# Mutational analysis of an antibody Fv against FliW

The target is flagellar assembly factor FliW 1 from *Desulfotalea psychrophila*. Its modelled binding site consists mostly of loops, where acidic side chains lie beside hydrophobic ones. All structures and binding effects here are computed rather than measured, and may be mistaken.

Target sequence: MTSVKERVAAPSVNFEKILFFPEGIPGFEDFKEYRIFHKETNGLAIYWLESCDDAAVTFTLVAPDHYGLHYDFNLSDEEQTLLQAEEPMQLAIFLIVSKGEGQYAGLNANISGPIVINVQRQRALQKVLQQSRVLTTIIDQ

Starting Fv: VH: EVQLVQSGAEVKKPGSSVKVSCKASGYTDTRLQFHWVRQAPGQGLEWIGEIYEQYGDIKYNQKFKDRATLTVDKSTSTAYMELSSLRSEDTAVYYCARRIRRRSALALSVWGQGTLVTVSS VL: DIQMTQSPSSVSASVGDRVTITCKASQSILSYLAWYQQKPGKSPKLLIYKASNLASGVPSRFSDSGSGTDFTLTISSLQPEDFATYFCQQVLSSPKTFGGGTKVEIK

Predicted complex (target, then binder):
């Protein structure tokens, strides 16, 4: 089991190359090729993960430091295989966000399901964390 | 224009194997992916599987997982479907197909002409 | 696996008639449905993808409606060249299953 010891900033992701999700994203398992785009305003970056197969399948992403979050989790052997993990592993982590409704307007982040990118191999997955694991991850910043 | 040209008809004995080829030509998209679909005489269409050679990603319909093998020769842009342990109910026309445009939303926009495989004793 | 139920299995109609064909998925496929036309002795031809988008060169008399689980292919004014069998396919998840087909016969 390999821990996530070396993380790279979101700008280290190669925006000119396609990201491959071997298992897709939950609910969209057969959408496996994505491009990632970004726009920065006032030091805040918003990213879009857009399917190469249908642009209507697009996820809005933010880096975890946008919310002061730092992830410390282990990748399973299966996850390392899917990512084509090499030591030392360089991962970029993003959170899928959605717009809040009504009195909770603003961005709501899926902190229990980070997107994990192996920047060297341009392969990615969504890692689903247990609720207790997510709390531990946030506290150990 | 993209075209898919398949190998000719084959007659096989039960228990043997068949390997059908599908050559892509006129192709401008270097991402090589192929689907395989079969149609028994007078019957509907049945999805066998898909191969996405660039990523080593292969998916099979569970019905065929133990008997079908999908491969691609990147140097010739040719996909292959091999079906082993043939039975009479494997008699069908076998098609290769692929999507060419991003806007097809995973739909199969290009089809080969089909390859009739007849399994008889 | 997502099952695709297509009806009717056959229909006889005259030139100029409106023909409708339905396709029902066993669970939501959002809008990820394709329709194919197959003439005798020929390979399938894509007509409609993502439930409402005509493929290149397909006449405007062909249309689709629906989302989720229930979809309808409509031929607004049947022409002699429309004699064929029509198949729906869900393309959201593997295995990418087809409906049973609808044979359209012209009287």
């Amino acid at each position: 089991m390999t821990s996530v010891k070396e993380r790279v900033a979101a700008p280290s992701v190669n925006f000119e190359k396609i990201l491959f999700f071997p298992e897709g994203i939950p609910g969209f398992e057969d959408f496996k090729e994505y491009r990632i785009f970004h726009k920065e305003t006032n030091g805040l970056a918003i990213y879009w993960l857009e399917s190469c197969d249908d642009a209507a399948v697009t996820f809005t992403l933010v880096a975890p430091d946008h919310y002061g979050l730092h992830y410390d989790f282990n990748l399973s052997d299966e996850e390392q295989t899917l990512l084509q993990a090499e030591e030392p592993m360089q991962l970029a982590i993003f959170l899928i966000v959605s717009k809040g409704e009504g009195q909770y307007a603003g961005l709501n982040a899926n902190i229990s399901g980070p997107i994990v990118i192996n920047v060297q191999r341009q392969r990615a997955l969504q890692k689903v964390l247990q609720q207790s694991r997510v709390l531990t991850t946030i506290i150990d910043q | 224009e993209v075209q898919l040209v398949q190998s000719g008809a084959e007659v096989k004995k039960p228990g043997s194997s068949v390997k059908v080829s599908c050559k892509a030509s006129g192709y401008t998209d270097t991402r090589l992916q192929f689907h395989w679909v079969r149609q028994a005489p007078g019957q509907g269409l049945e999805w066998i599987g898909e191969i996405y050679e660039q990523y080593g990603d292969i998916k099979y319909n569970q019905k065929f997982k133990d008997r079908a093998t999908l491969t691609v020769d990147k140097s010739t842009s040719t996909a292959y479907m091999e079906l082993s342990s043939l039975r009479s109910e494997d008699t069908a026309v076998y098609y290769c197909a692929r999507r060419i445009r991003r806007r097809s939303a995973l739909a199969l926009s290009v089809w080969g002409q089909g390859t009739l495989v007849t399994v008889s004793s | 696996d997502i099952q695709m139920t297509q009806s009717p299995s056959s229909v006889s109609a005259s030139v100029g008639d409106r023909v409708t064909i339905t396709c029902k998925a066993s669970q939501s496929i959002l809008s990820y449905l394709a329709w194919y036309q197959q003439k005798p002795g020929k390979s399938p031809k894509l007509l409609i993808y993502k439930a409402s988008n005509l493929a290149s060169g397909v006449p405007s008399r062909f249309s689709d409606s629906g989302s989720g689980t229930d979809f309808t292919l409509t031929i607004s004014s049947l022409q002699p060249e429309d004699f064929a069998t029509y198949f729906c396919q869900q393309v959201l998840s593997s295995p990418k299953t087809f409906g049973g087909g609808t044979k359209v016969e012209i009287k």

Numbering is sequential along each chain. Each mutant is built from and compared with the reference, the best design so far.

## 1. Heavy-chain R99Y + light-chain K50I

This pair is predicted to be unfavorable for binding. Heavy-chain Arg99 (CDR-H3) and light-chain Lys50 (CDR-L2) form salt bridges with target Asp53 and Asp54, respectively. Both bridges vanish and the Fv docks differently, with the tyrosine grazing target Gly27 and Glu29 and the isoleucine lacking a steady partner. The adjacent aspartates appear to favor positive partners.

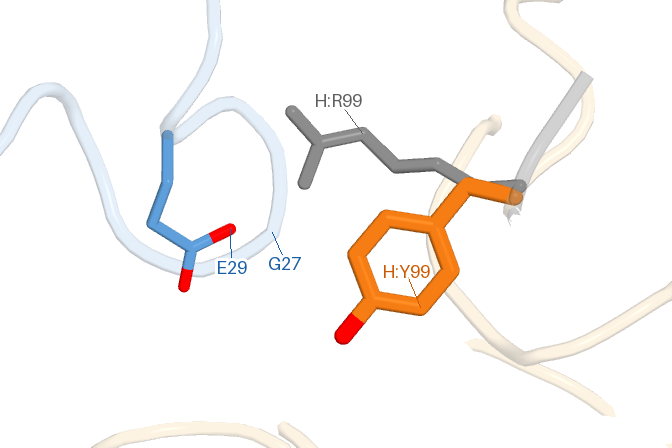
Heavy-chain R99Y (old side chain gray, new orange) near target Gly27 and Glu29 (blue), with the old binder overlaid on the new pose. The close-ups each come from a single predicted structure, whose polar contacts are dashed; the description keeps to bonds found in a majority of the models.

## 2. Light-chain Y32M + K96Y

This mutant is classed as strongly affinity-reducing in the prediction. Light-chain Tyr32 (CDR-L1) lies against target Phe31 and hydrogen-bonds to Asp54, while light-chain Lys96 (CDR-L3) pairs with target Asp30. No reliable binding mode emerges, plausibly because the hydroxyl and the charge serving those aspartates are removed together.

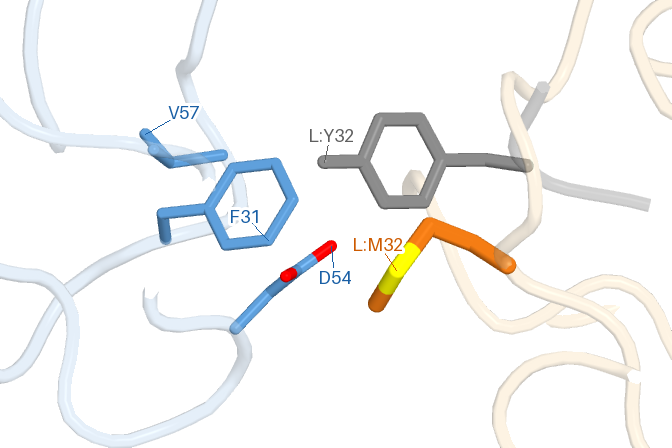
Light-chain Y32M with target Phe31, Asp54 and Val57.

## 3. Heavy-chain D57Y

When D57Y is introduced, the modelled complex is tighter. This CDR-H2 position keeps its contact with target Phe20 and, in a shifted pose, exchanges a salt bridge to Lys32 for packing and a hydrogen bond. An aromatic ring probably suits the phenylalanine and the lysine's aliphatic stem better than a carboxylate does. This mutant becomes the reference.

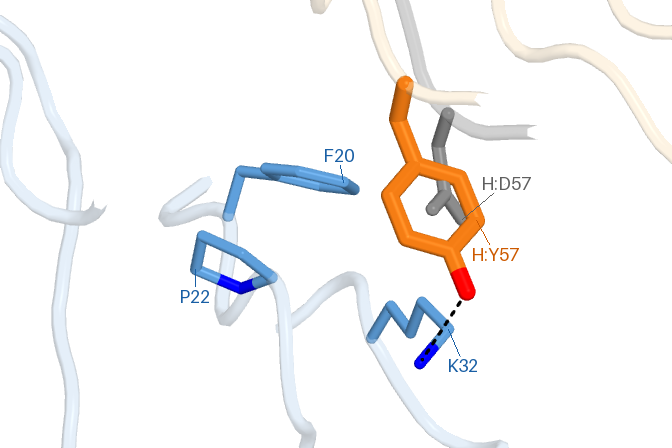
Heavy-chain D57Y with target Phe20, Pro22 and Lys32.

## 4. Heavy-chain Q54R + light-chain S31T

Against the reference, predicted binding is far worse. Neither original residue, in CDR-H2 and CDR-L1 respectively, touches the target consistently, yet the mutant cannot be placed with confidence. The contacts do not explain the loss.

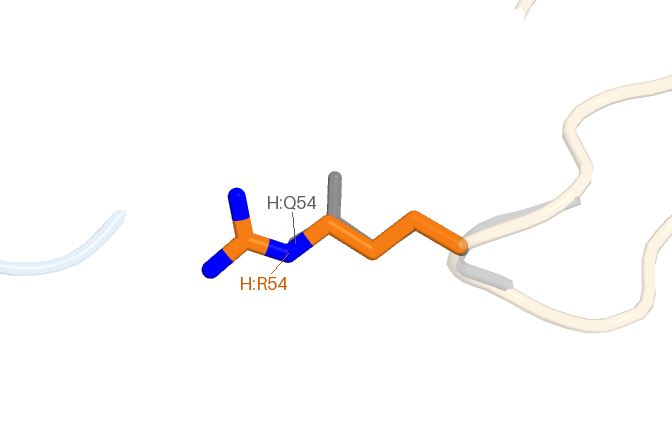
Heavy-chain Q54R, with no target residue near enough to draw.

## 5. Heavy-chain R102G + light-chain S94Y

This pair is expected to make little difference. Heavy-chain Arg102 (CDR-H3) only brushes target Cys52 and Asp53, whereas glycine makes a backbone-to-backbone hydrogen bond with Cys52. In CDR-L3, tyrosine replaces the serine's hydrogen bonds to target Asp30 with packing against Asp30 and Lys32. The pose shifts, and gains and losses may cancel. Neither mutation is retained.

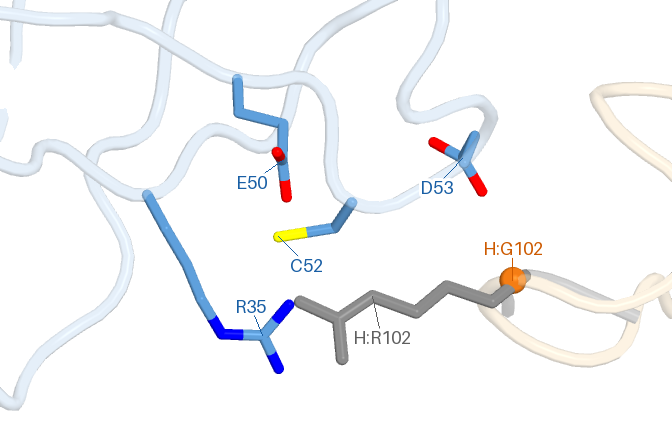
Heavy-chain R102G with target Arg35, Glu50, Cys52 and Asp53.

## 6. Heavy-chain Y55F + light-chain L30K

After these mutations, the Fv is predicted to hold FliW more loosely than the reference does. Heavy-chain Phe55 (CDR-H2) still rests against target Phe20 and Glu33 but lacks the hydroxyl to bond with Glu33. Light-chain Lys30 (CDR-L1) trades the leucine's packing against target Phe28 for a hydrogen bond to the Gly27 backbone. Either loss could outweigh the new contacts of the shifted pose.

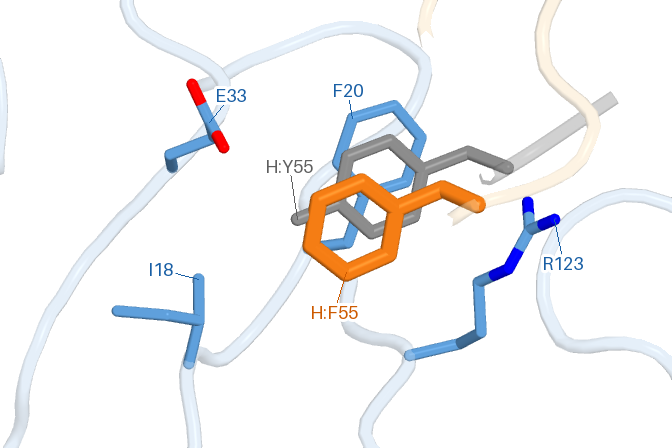
Heavy-chain Y55F with target Ile18, Phe20, Glu33 and Arg123.

## 7. Heavy-chain R99K + R102G

The computed effect on binding is favorable. Heavy-chain Lys99 preserves the salt bridge to target Asp53 and adds packing there, while the glycine again bonds to the backbone of target Cys52. Smaller side chains may let CDR-H3 settle closer as the pose shifts, although neither mutation is tested alone. Both enter the reference.

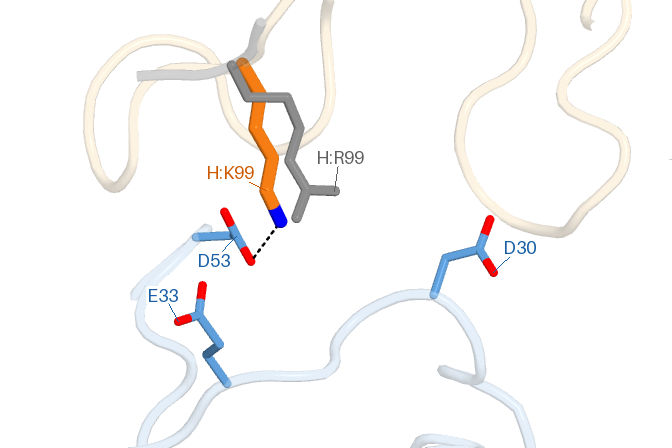
Heavy-chain R99K with target Asp30, Glu33 and Asp53.

## 8. Heavy-chain G56D + light-chain S93F

The prediction classes this mutant as affinity-neutral. Heavy-chain position 56 (CDR-H2) has no lasting target contact before or after. Light-chain Ser93 (CDR-L3) skims target Asp30, and its replacement leans against Glu29. Neighboring contacts are both gained and lost, and the reference stands.

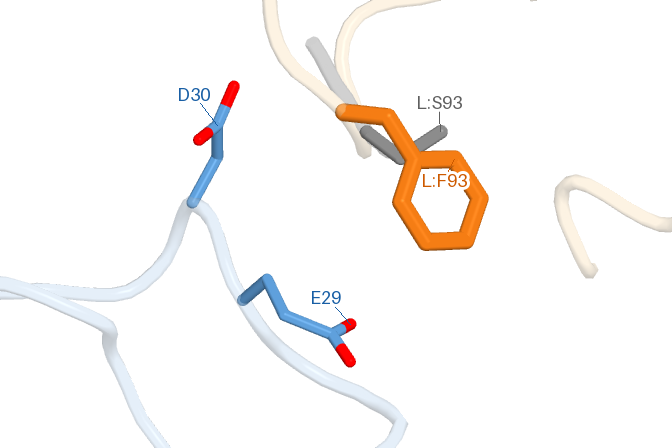
Light-chain S93F with target Glu29 and Asp30.

## 9. Heavy-chain K99R + A105P

With this pair, the predicted complex is far weaker. In the reference, heavy-chain Lys99 and Ala105 meet target Asp53 and Asp54, respectively; the mutant has no dependable pose. Proline may distort CDR-H3, but its effect cannot be separated from the arginine's.

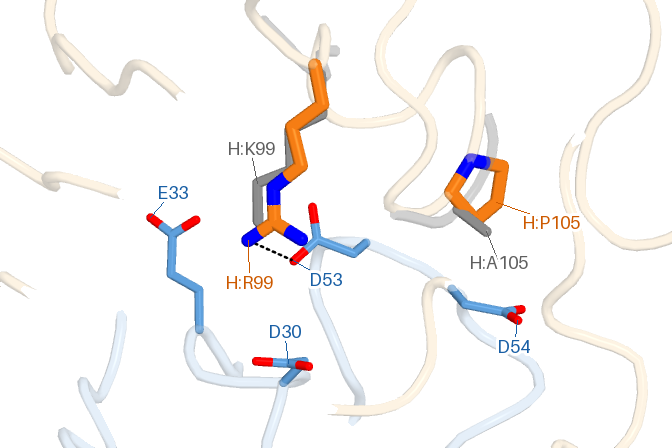
Heavy-chain K99R + A105P with target Asp30, Glu33, Asp53 and Asp54.

## 10. Heavy-chain I58T + K99R

Relative to the reference, computed binding is much worse. The arginine keeps the salt bridge to target Asp53 and even bonds to its backbone, while heavy-chain position 58 (CDR-H2) remains without a steady partner. However, heavy-chain Tyr52 loses its packing against target Glu33, and heavy-chain Tyr55 its backbone bond to target Arg123. CDR-H2 may be disturbed, though the contacts hardly explain so large a drop.

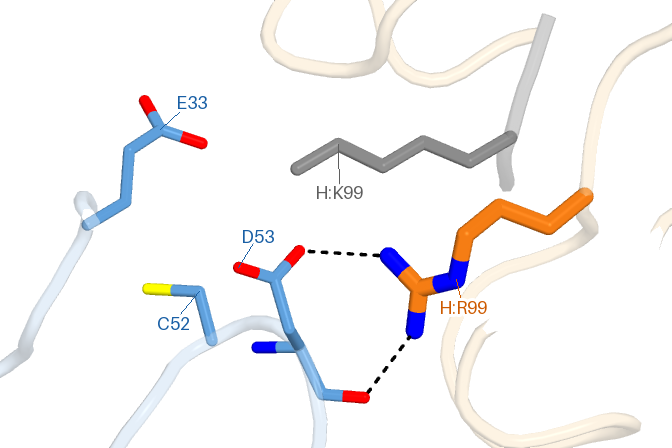
Heavy-chain K99R with target Glu33, Cys52 and Asp53.

## 11. Heavy-chain R103K + A105P

This pair is expected to be a major setback. Heavy-chain Arg103 has no stable target contact, whereas the alanine sits against target Asp54. Again no credible pose is found. Since R103K is conservative, the backbone restriction of proline is the likelier cause.

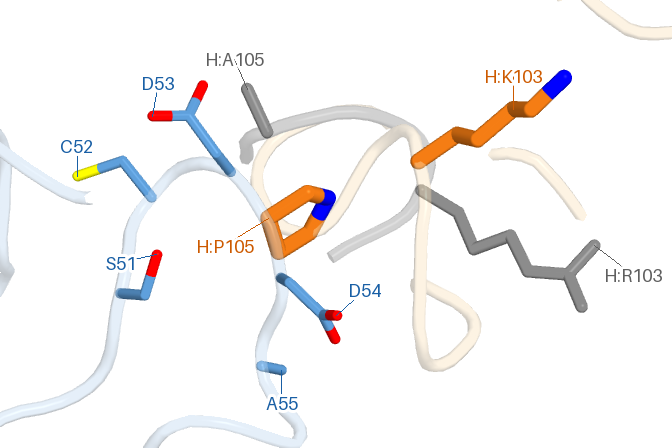
Heavy-chain R103K + A105P near target Cys52, Asp53 and Asp54, with the old binder overlaid on the new pose.

## 12. Heavy-chain G102H + A105R

After these mutations, the modelled Fv grips FliW far more loosely than the reference does. Histidine forfeits the glycine's backbone bond to target Cys52, and arginine pairs with Asp53 in place of the alanine's contact with Asp54. The Fv docks differently, suggesting that this stretch of CDR-H3 has little room for two bulky replacements, even with a new salt bridge.

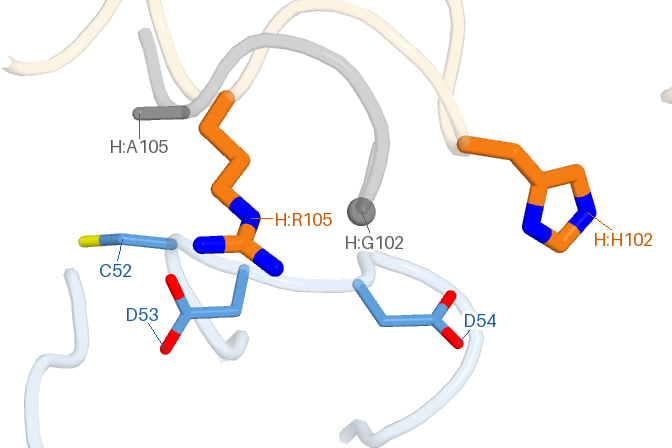
Heavy-chain G102H + A105R near target Cys52, Asp53 and Asp54, with the old binder overlaid on the new pose.

## 13. Heavy-chain R101W + light-chain L30I

The predicted effect is favorable. Heavy-chain Arg101 (CDR-H3) pairs with target Glu33 and touches Cys52, but lies near the like charge of Arg35. Tryptophan covers target Ile18, Glu33 and Cys52 and hydrogen-bonds to Glu33, which also gains heavy-chain Gln33 and Lys99 as partners. Light-chain Ile30 touches target Phe28 less than leucine does, so added packing and relieved repulsion at the tryptophan are the likelier, though unisolated, explanation. Both mutations are carried forward.

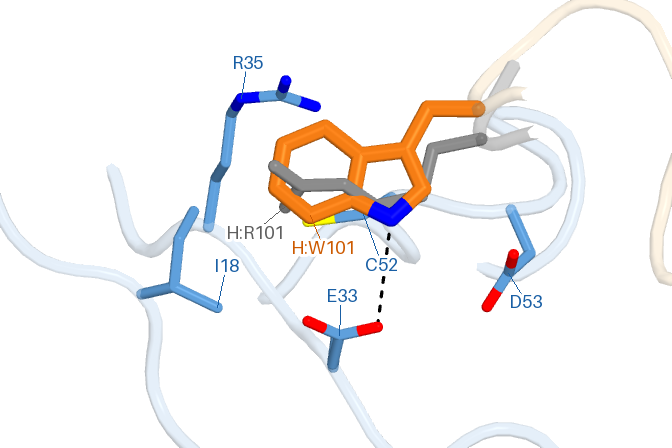
Heavy-chain R101W with target Ile18, Glu33, Arg35, Cys52 and Asp53.

## 14. Heavy-chain Y55Q + W101V

This mutant is computed to be affinity-reducing. Glutamine keeps the tyrosine's hydrogen bonds and its contact with target Phe20, but not its packing against Glu33. Valine maintains none of the tryptophan's contacts. Lost aromatic surface probably accounts for the decline.

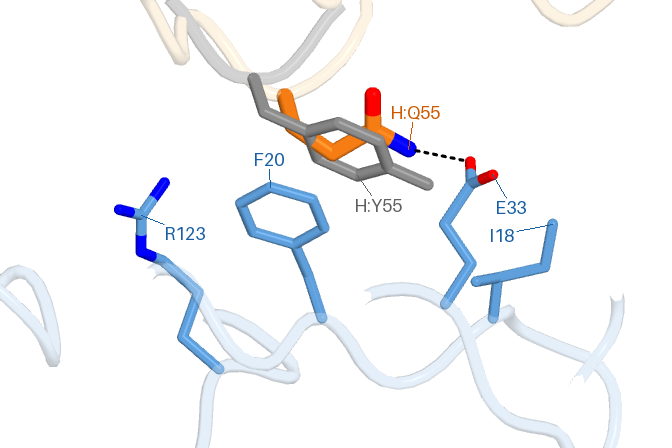
Heavy-chain Y55Q with target Ile18, Phe20, Glu33 and Arg123.

## 15. Heavy-chain Y55R + K99E

When this pair is introduced, the modelled complex is far weaker. Glutamate puts a negative charge where lysine bridges target Glu33 and Asp53, and arginine removes the ring beside target Phe20. The Fv relocates, plausibly through repulsion: the glutamate pairs with target Arg35, and the arginine meets target Phe37, Trp48 and Glu50.

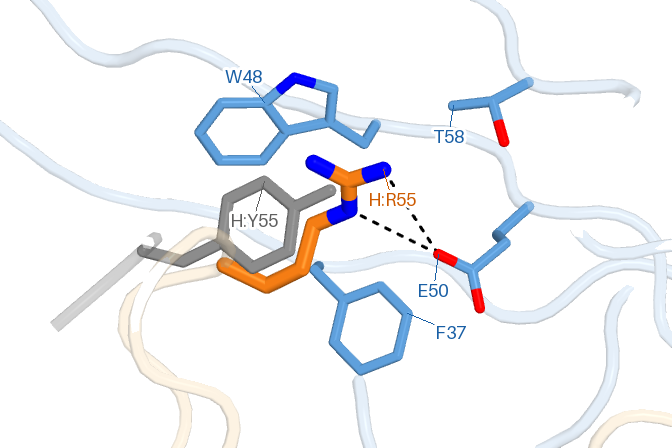
Heavy-chain Y55R near target Phe37, Trp48 and Glu50, with the old binder overlaid on the new pose.

## The resulting design and its interface

The best design is mutant 13, carrying heavy-chain D57Y + R99K + R101W + R102G and light-chain L30I. It is predicted to bind far better than the starting Fv, with moderate confidence in the interface.

Final Fv: VH: EVQLVQSGAEVKKPGSSVKVSCKASGYTDTRLQFHWVRQAPGQGLEWIGEIYEQYGYIKYNQKFKDRATLTVDKSTSTAYMELSSLRSEDTAVYYCARKIWGRSALALSVWGQGTLVTVSS VL: DIQMTQSPSSVSASVGDRVTITCKASQSIISYLAWYQQKPGKSPKLLIYKASNLASGVPSRFSDSGSGTDFTLTISSLQPEDFATYFCQQVLSSPKTFGGGTKVEIK

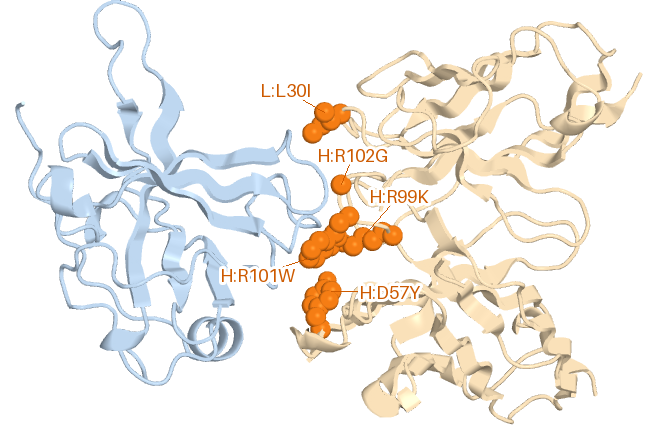
The final complex, with FliW pale blue, the Fv pale orange and side chains that differ from the start as orange spheres.

The predictions favor aromatic side chains that also donate hydrogen bonds around target Ile18, Phe20, Lys32 and Glu33, namely heavy-chain Tyr55, Tyr57 and Trp101. Along target Cys52 to Asp54, they favor lysine at heavy-chain position 99, glycine at 102 and alanine at 105. The preferred light chain keeps Tyr32 and Lys50 against target Asp54, Lys96 against target Asp30, and an aliphatic residue at position 30.

The changes to avoid appear to be removing or reversing those positive charges, stripping the aromatic contacts, and placing proline or a bulky residue at heavy-chain position 105. An extra salt bridge is no guarantee of improvement, and positions without target contacts are not automatically safe to mutate. Only heavy-chain D57Y is tested alone, so the other preferences remain inferences from paired mutations.